The target was a type II toxin-antitoxin system toxin of the RelE/ParE family from Serratia, possibly a single domain of the full protein.

Target sequence: MADIYLTKTFQGFAARERISDATIVKAAREMQHQRYDANLGGCVYKKRIARAGAGKRGGYRVLIVFRDEDRLFFMRGFAKSERENISADELQGLKHLAALYSWSTTGSYGG

The site ran along the target's N-terminal strand and across neighbouring strands and helices. The binder was a 73-residue minibinder with a short strand followed by two helices.

Starting binder sequence: SRNRIFTPATLSPNNPIWLMAQIFDLHHEKMVAVRKLRALPDPDGPEGRKLKARIRSLERQIEALIKRLKALQ

A model of the two together, with the target as the first chain:
């Protein structure tokens, strides 16, 4: 079972994109079963999800997720229409910061 | 059912997970400011100086949270 942690940055993205909690849980479960679109290193992953709702834009959103065992941190998201990708500089910083996460016990903090 | 969603509002400020979430958010704010600075036609002008000061402030905040995170070990 996964505990899912959302940053405020991701919460803002999810609100703008109308991404439901159920969709976030589904993405997390898929990642627990090794279903993701790219391994970015440092336990950081790229995961695409289908866009809810109709549109000619063609639709997926890209999630940047840090995984530590049964804990999943949803850190960032990008809509395809924004033509954004995580820059190398930002990714390197996220991976460095994720590496500072040094405790190994499950459940000791969030519960 | 067995998956739980946590946000900064639902976590204790002394929880290492809360600290990590804050650090990730400050890092994003820093990278936004860095991108804005790089896009300025005159990075040494008034707006550039404000962005540089903001970047330094965010770096100090991140370092302070990292110290708190390490102290919880």
């Amino acid at each position: 079972m996964a505990d899912i942690y959302l940053t405020k940055t991701f919460q803002g993205f999810a609100a703008r994109e109308r991404i439901s909690d159920a969709t976030i849980v589904k993405a997390a479960r898929e990642m627990q079963h090794q279903r993701y679109d790219a391994n970015l290193g440092g336990c950081v992953y790229k995961k695409r999800i289908a866009r809810a709702g109709a549109g000619k834009r063609g639709g997926y959103r890209v999630l940047i997720v840090f995984r530590d065992e049964d804990r999943l941190f949803f850190m960032r998201g990008f809509a395809k229409s924004e033509r954004e990708n995580i820059s190398a500089d930002e990714l390197q910083g996220l991976k460095h910061l994720a590496a500072l996460y040094s405790w190994s016990t499950t459940g000791s903090y969030g519960g | 059912s067995r998956n739980r969603i946590f946000t900064p509002a639902t976590l204790s400020p002394n929880n290492p997970i809360w600290l990590m979430a804050q650090i990730f958010d400050l890092h994003h704010e820093k990278m936004v400011a860095v991108r804005k600075l790089r896009a300025l036609p005159d990075p040494d002008g008034p707006e550039g100086r404000k962005l540089k000061a903001r970047i330094r402030s965010l770096e100090r905040q991140i370092e302070a949270l990292i110290k708190r995170l390490k102290a919880l070990q």

All structures and binding effects here were computed rather than measured, and could be mistaken. Each candidate was made from, and compared with, the best design so far, called the reference, which was initially the starting binder.

## Candidate 1: D25Y and M31T

Both edits fell in the binder's first helix. Asp25 had lain against target Thr7 and Lys8, hydrogen-bonding to the backbone of Lys8 and Thr9 and to the Thr9 side chain, while Met31 had rested on target Asp89 and Glu90. With D25Y and M31T in place, the target was predicted to be engaged far worse than by the reference. No reliable bound arrangement emerged. A bulky tyrosine probably could not reproduce the carboxylate's hydrogen bonds, although the edits were not separated.

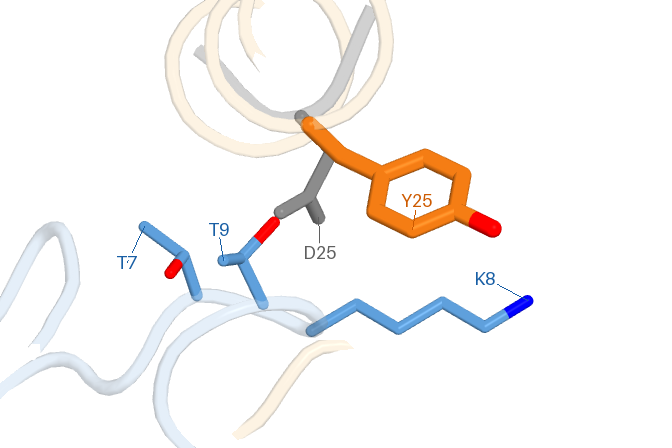
D25Y beside target Thr7, Lys8 and Thr9, with the old side chain in gray, the new one in orange and target residues in blue. These views use one predicted model apiece and draw its polar contacts as dashes; the text goes by what most predictions agree on, which may be fewer bonds.

## Candidate 2: R2L

Binder Arg2, in the N-terminal loop, had leaned on target Met1. According to the structural model, R2L left binding essentially unaffected, and the reference stood. Leucine only grazed Met1, and binder Thr7 picked up target Leu6. The terminal contact apparently contributed little.

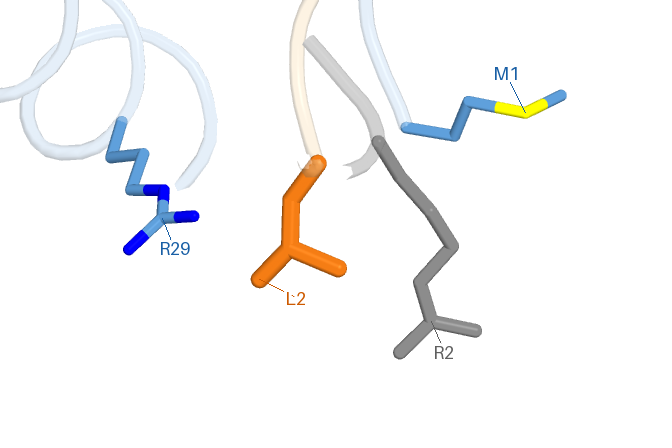
R2L with target Met1 and Arg29.

## Candidate 3: F6P and Q73M

Phe6, in the binder's strand, had contacted target Asp3 and Tyr5 and formed backbone hydrogen bonds with Ile4 and Leu6. The binder's terminal Gln73 had just brushed target Trp103. Per the model, binding after these edits moved sharply downward. Met73 reached target Ser104, but Pro6 hardly met the target strand, and binder Asn3 and Arg4 also lost their hydrogen bonds to it. Proline lacks an amide hydrogen and fits strands poorly, so broken pairing was the likely cause, though F6P was not tried alone.

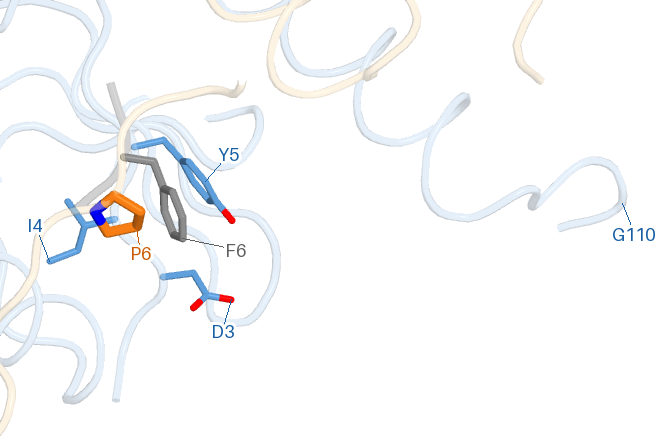
F6P with target Asp3, Ile4 and Tyr5.

## Candidate 4: P16A and D25V

In the binder's first helix, Pro16 had made no lasting target contact, while Asp25 had hydrogen-bonded to target Lys8 and Thr9. If these edits were made, binding would probably be severely compromised. The model could not place this binder with confidence. Valine's side chain cannot accept hydrogen bonds, which again suggested a role for Asp25 without excluding an effect of P16A.

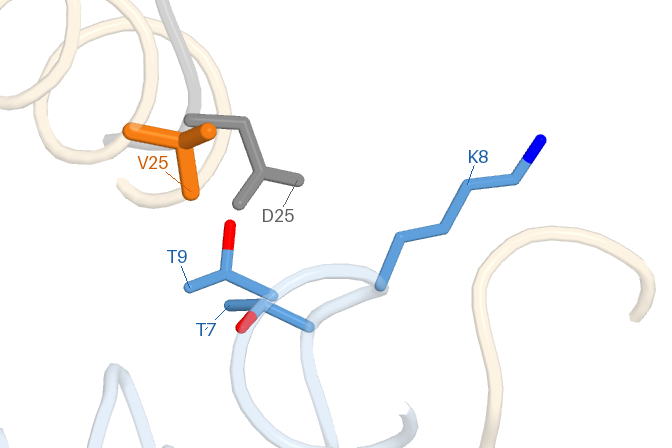
D25V with target Thr7, Lys8 and Thr9.

## Candidate 5: F24I

Phe24, in the binder's first helix, had nestled among target Thr7, Met75, Leu94, Leu97 and Ala98. With F24I in place, predicted engagement was worse than for the reference. Isoleucine kept Thr7, Met75 and Leu94 but lost Leu97 and Ala98, and new contacts elsewhere did not compensate. The shorter, branched side chain probably left this largely nonpolar pocket underfilled.

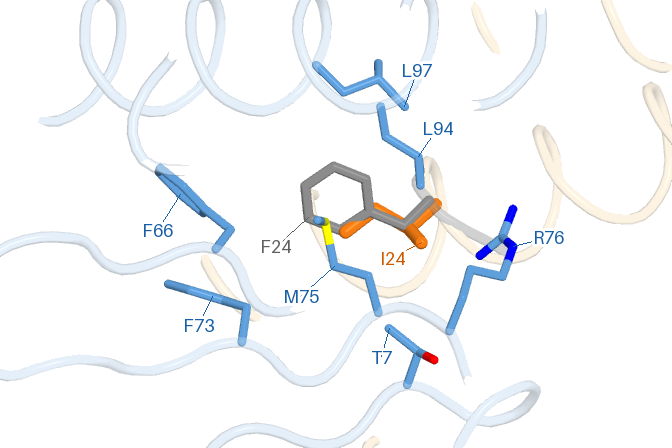
F24I with target Thr7, Met75, Leu94 and Leu97.

## Candidate 6: Q22D

Gln22, also in the binder's first helix, had no persistent target partner. According to the structural model, Q22D made little difference to binding, and it was not kept. Aspartate found no partner either, so the added charge probably lay outside the interface. Binder His28 lost its hydrogen bond to target Arg76, while Trp18 gained contact with target Tyr5.

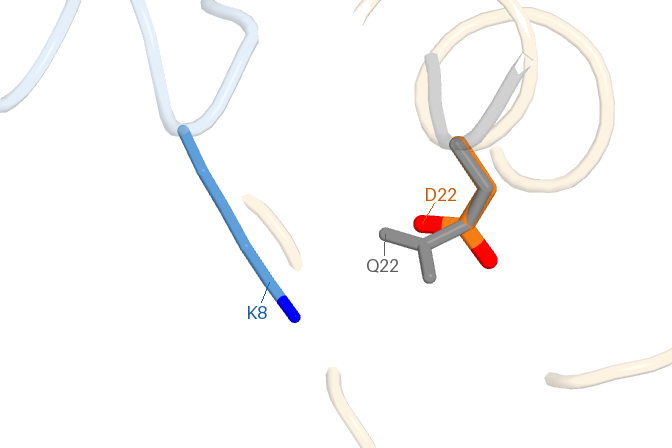
Q22D with target Lys8.

## Candidate 7: R4G

Arg4, in the binder's strand, had shared backbone hydrogen bonding with target Ile4. Per the model, binding after R4G moved neither up nor down appreciably, leaving the reference unchanged. Glycine preserved the pairing, although binder Asn3 let go of target Ala2 and Val25. This position seemed to work mainly through its backbone.

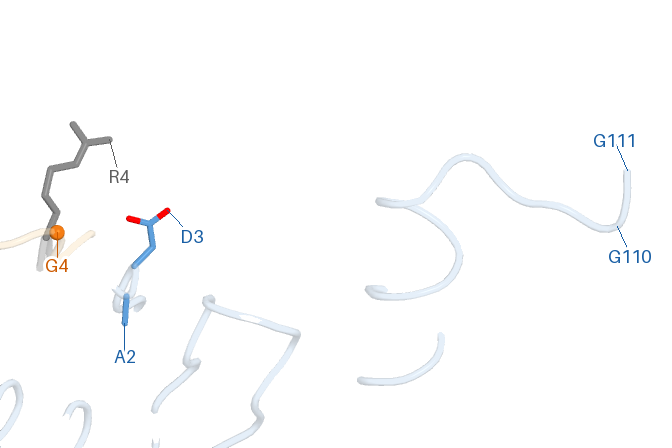
R4G with target Ala2 and Asp3.

## Candidate 8: I5M and D25Y

Binder Ile5 had projected from the strand onto target Ile4, Leu6, Asp21 and Val25, and binder Asp25 had held target Lys8 and Thr9. If these edits were made, binding would probably be greatly weakened. No dependable complex was predicted. Every candidate replacing Asp25 had behaved this way, but each carried another edit, so the effect of a more flexible methionine at position 5 remained unknown.

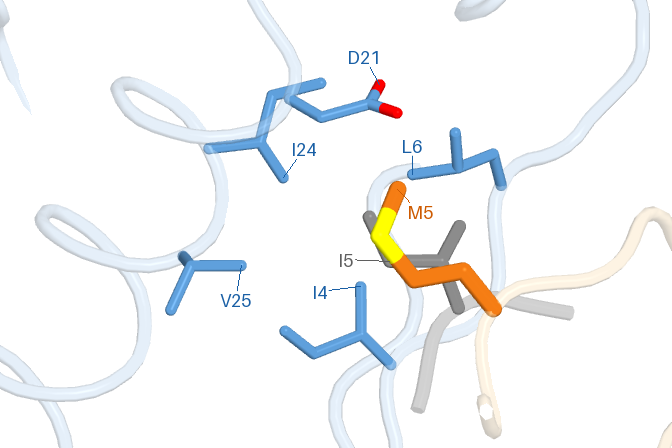
I5M with target Ile4, Leu6, Asp21 and Val25.

## Candidate 9: R4A and I62F

Binder Arg4 had paired with the backbone of target Ile4, and Ile62, in the second helix, had only skimmed target Leu97. With R4A and I62F in place, the target was predicted to be engaged much worse than by the reference. Ala4 kept the pairing and Phe62 pressed on Leu97, but binder Phe24, Met31 and Arg35 lost contact with target Ala98, Asp89 and Glu90, respectively. Since glycine had been tolerated at position 4, the larger ring may have displaced the first helix, though neither edit was isolated.

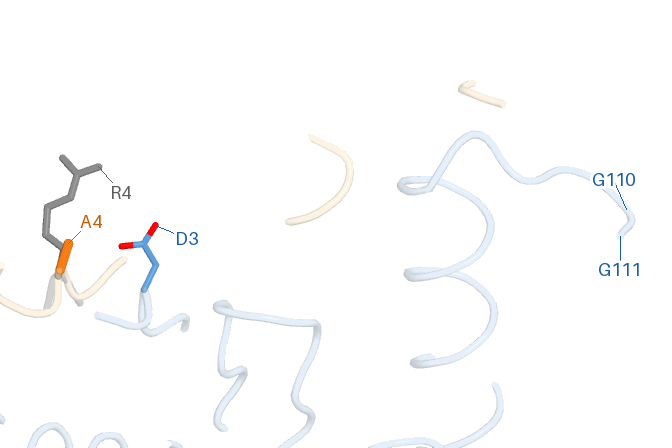
R4A with target Asp3, Gly110 and Gly111.

## Candidate 10: I17A

Ile17, early in the binder's first helix, had sat against target Tyr5, Phe73 and Tyr101. According to the structural model, I17A increased binding, and this candidate became the reference. Alanine kept Tyr5 and Phe73 but gave up Tyr101. Binder Thr7, Met20 and Phe24 gained contact with target Leu6, Phe73 and Phe66, respectively. A small, helix-favoring residue plausibly let the helix settle closer to the target's aromatic rings.

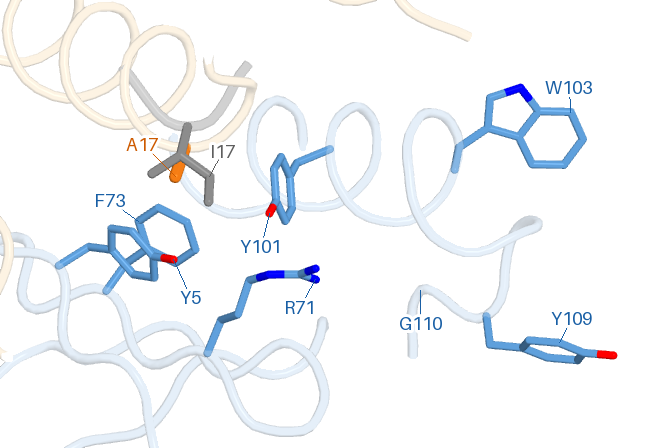
I17A with target Tyr5, Phe73 and Tyr101.

## Candidate 11: F6Y

Binder Phe6 had rested on target Asp3 and Tyr5 while pairing with Ile4 and Leu6. Per the model, binding after F6Y stayed about level with the reference, which was retained. Tyrosine preserved all these interactions, as might be expected from a similar ring on an intact backbone, and its hydroxyl found no evident partner.

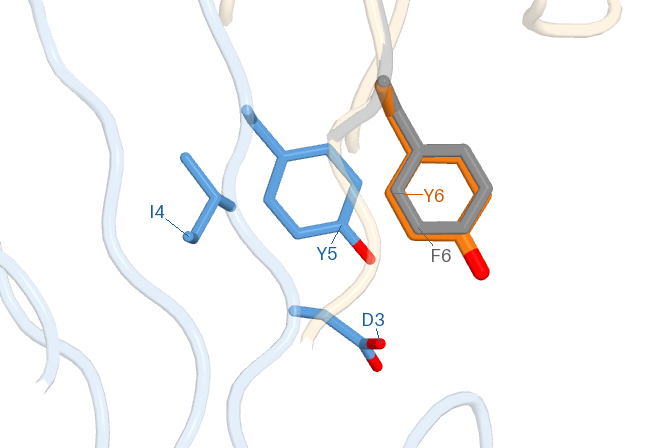
F6Y with target Asp3, Ile4 and Tyr5.

## Candidate 12: A9D

Ala9, in the loop after the binder's strand, had no regular contact with the target. If A9D were made, binding would probably be almost untouched, so it was not adopted. Aspartate likewise stayed clear of the target, presumably facing solvent.

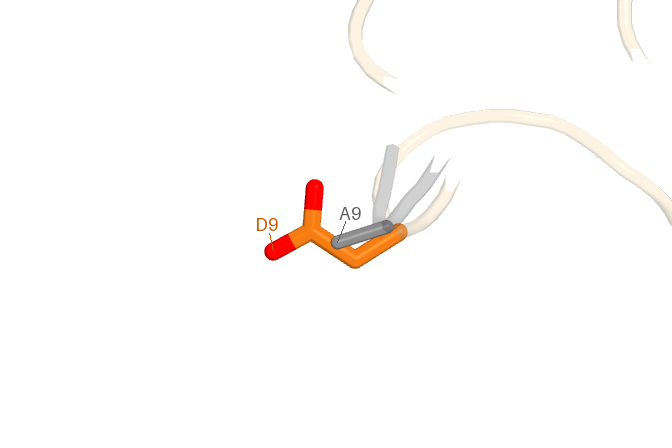
A9D, with no target residue near enough to be drawn.

## Candidate 13: I23A

Ile23, in the binder's first helix, had leaned against target Leu97. With I23A in place, the target was predicted to be engaged about as well as by the reference, which remained. Alanine still reached Leu97, and binder Ile66 joined it there, perhaps making up for the lost bulk. Binder His28 lost a hydrogen bond to target Glu90, and Arg35 approached the similarly charged target Arg76.

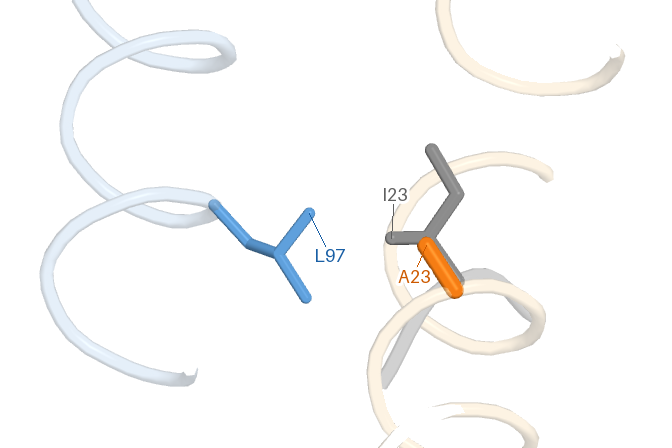
I23A with target Leu97.

## Candidate 14: R4I and F24M

In this reference, binder Arg4 had paired with target Ala2 and Ile4 and formed a salt bridge with Asp3. Binder Phe24 had contacted target Thr7, Phe66, Phe73, Met75, Leu94 and Ala98. According to the structural model, these edits decreased binding. Binder Ile4 retained only the pairing with target Ile4. Met24 added a backbone hydrogen bond with target Arg76 but lost Phe66, Phe73 and Ala98. Thinner packing around the pocket may have mattered, although the losses at either position could have contributed.

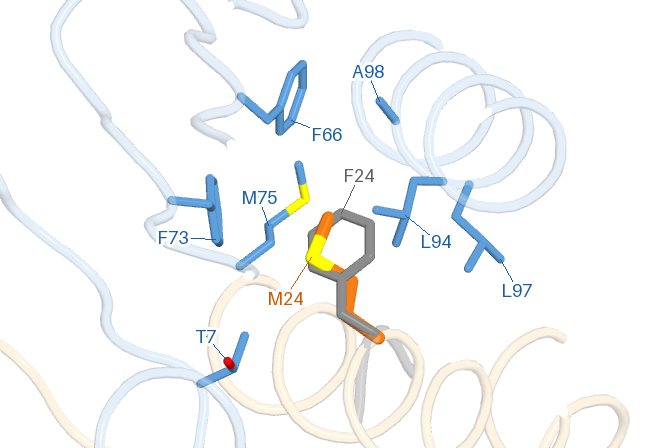
F24M with target Thr7, Phe66, Phe73, Met75 and Leu94.

## Candidate 15: F6Y and H27N

Binder Phe6 had lain along the target strand at Asp3 and Tyr5. His27, in the first helix, had hydrogen-bonded to the backbone of target Glu90 and touched Gly93, Leu94 and Leu97. Per the model, binding after these edits moved in neither direction appreciably, and they were set aside. Tyr6 again mimicked phenylalanine, whereas Asn27 kept only Leu97. The contacts did not explain why this loss cost so little.

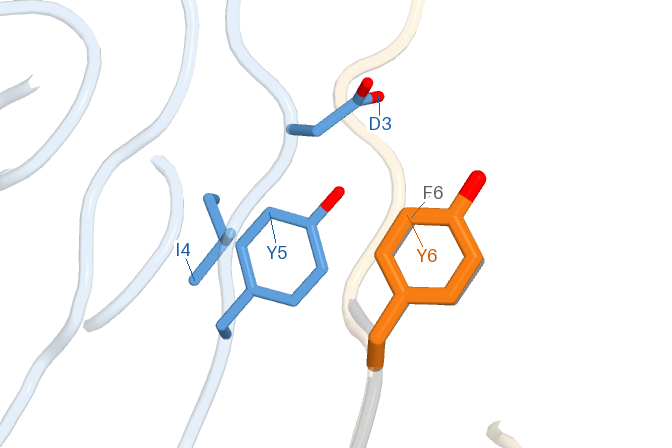
F6Y with target Asp3, Ile4 and Tyr5.

## Candidate 16: A21L and F24M

Binder Ala21 had only just reached target Thr7, while Phe24, one helical turn away, had filled the pocket lined by target Phe66, Phe73, Met75 and Leu94. If these edits were made, binding would probably be improved, and the candidate became the new reference. Leu21 packed against target Tyr5, Leu6, Thr7 and Phe73, while Met24 kept just Thr7 and Met75. Given candidate 14, leucine may have supplied packing that methionine lacked, with the flexible methionine making room for it. Neither edit was tested alone.

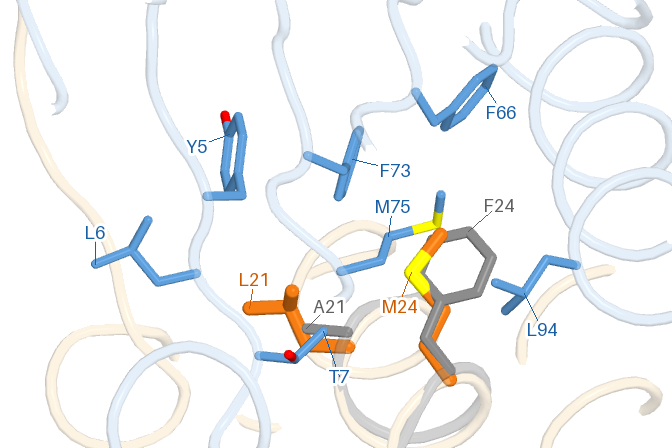
A21L and F24M with target Tyr5, Leu6, Thr7, Phe73 and Met75.

## Candidate 17: S1D and R4L

The binder's terminal Ser1 had lightly touched target Met1, and Arg4 had paired with target Ala2 and Ile4 and formed a salt bridge with Asp3. With S1D and R4L in place, predicted engagement roughly matched the reference, so neither was kept. Asp1 made a backbone hydrogen bond with target Arg29, while Leu4 retained only the pairing with Ile4. The salt bridge appeared dispensable, unless the new bond offset its loss.

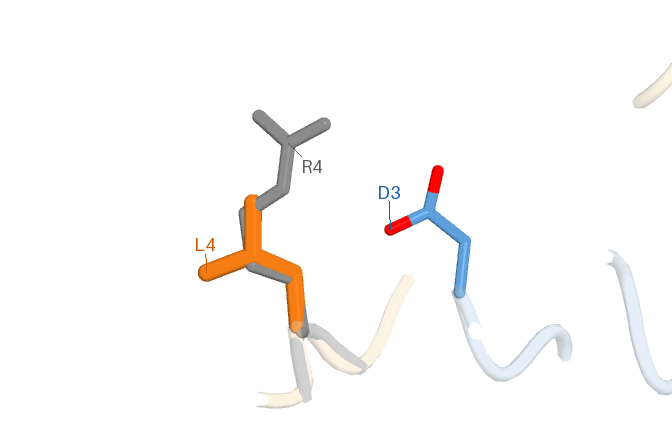
R4L with target Asp3.

## The resulting design

The best design was candidate 16, carrying I17A, A21L and F24M. It was predicted to bind far better than the starting binder, with a confidently modelled interface.

Final binder sequence: SRNRIFTPATLSPNNPAWLMLQIMDLHHEKMVAVRKLRALPDPDGPEGRKLKARIRSLERQIEALIKRLKALQ

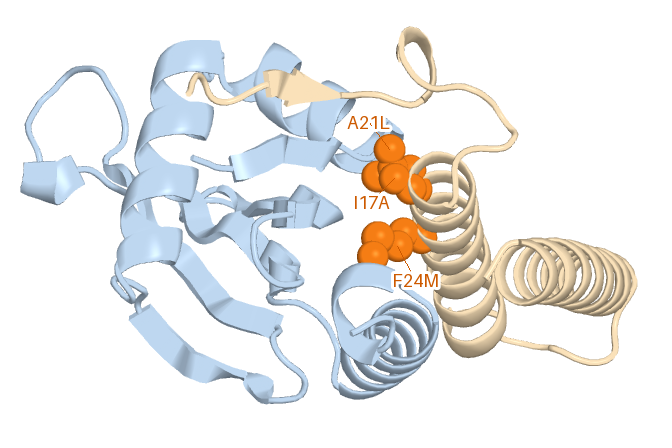
The final complex, with the target in pale blue, the binder in pale orange and side chains differing from the start as orange spheres.

The predictions favored a binder strand paired with target Ala2, Ile4 and Leu6. Position 4 tolerated glycine or leucine, and position 6 accepted phenylalanine or tyrosine but probably not proline. Binder Ile5 supplied nonpolar packing alongside. They also favored keeping Asp25 as a compact hydrogen-bond acceptor for target Lys8 and Thr9, although its replacements were always accompanied by other edits.

Over target Tyr5, Thr7, Phe73 and Met75, the predictions favored a well-distributed nonpolar surface: a small residue at binder position 17, and leucine at 21 together with methionine at 24. With alanine at 21, phenylalanine appeared the safer choice at 24, and isoleucine fared worse. Added bulk at position 62 was suspect. Binder His28, Arg35 and Arg38 made polar contacts with target Arg76, Glu90 and Asp89 but were never edited, whereas the substitutions tried at binder positions 1, 2, 9, 22, 23 and 27 changed predicted binding little.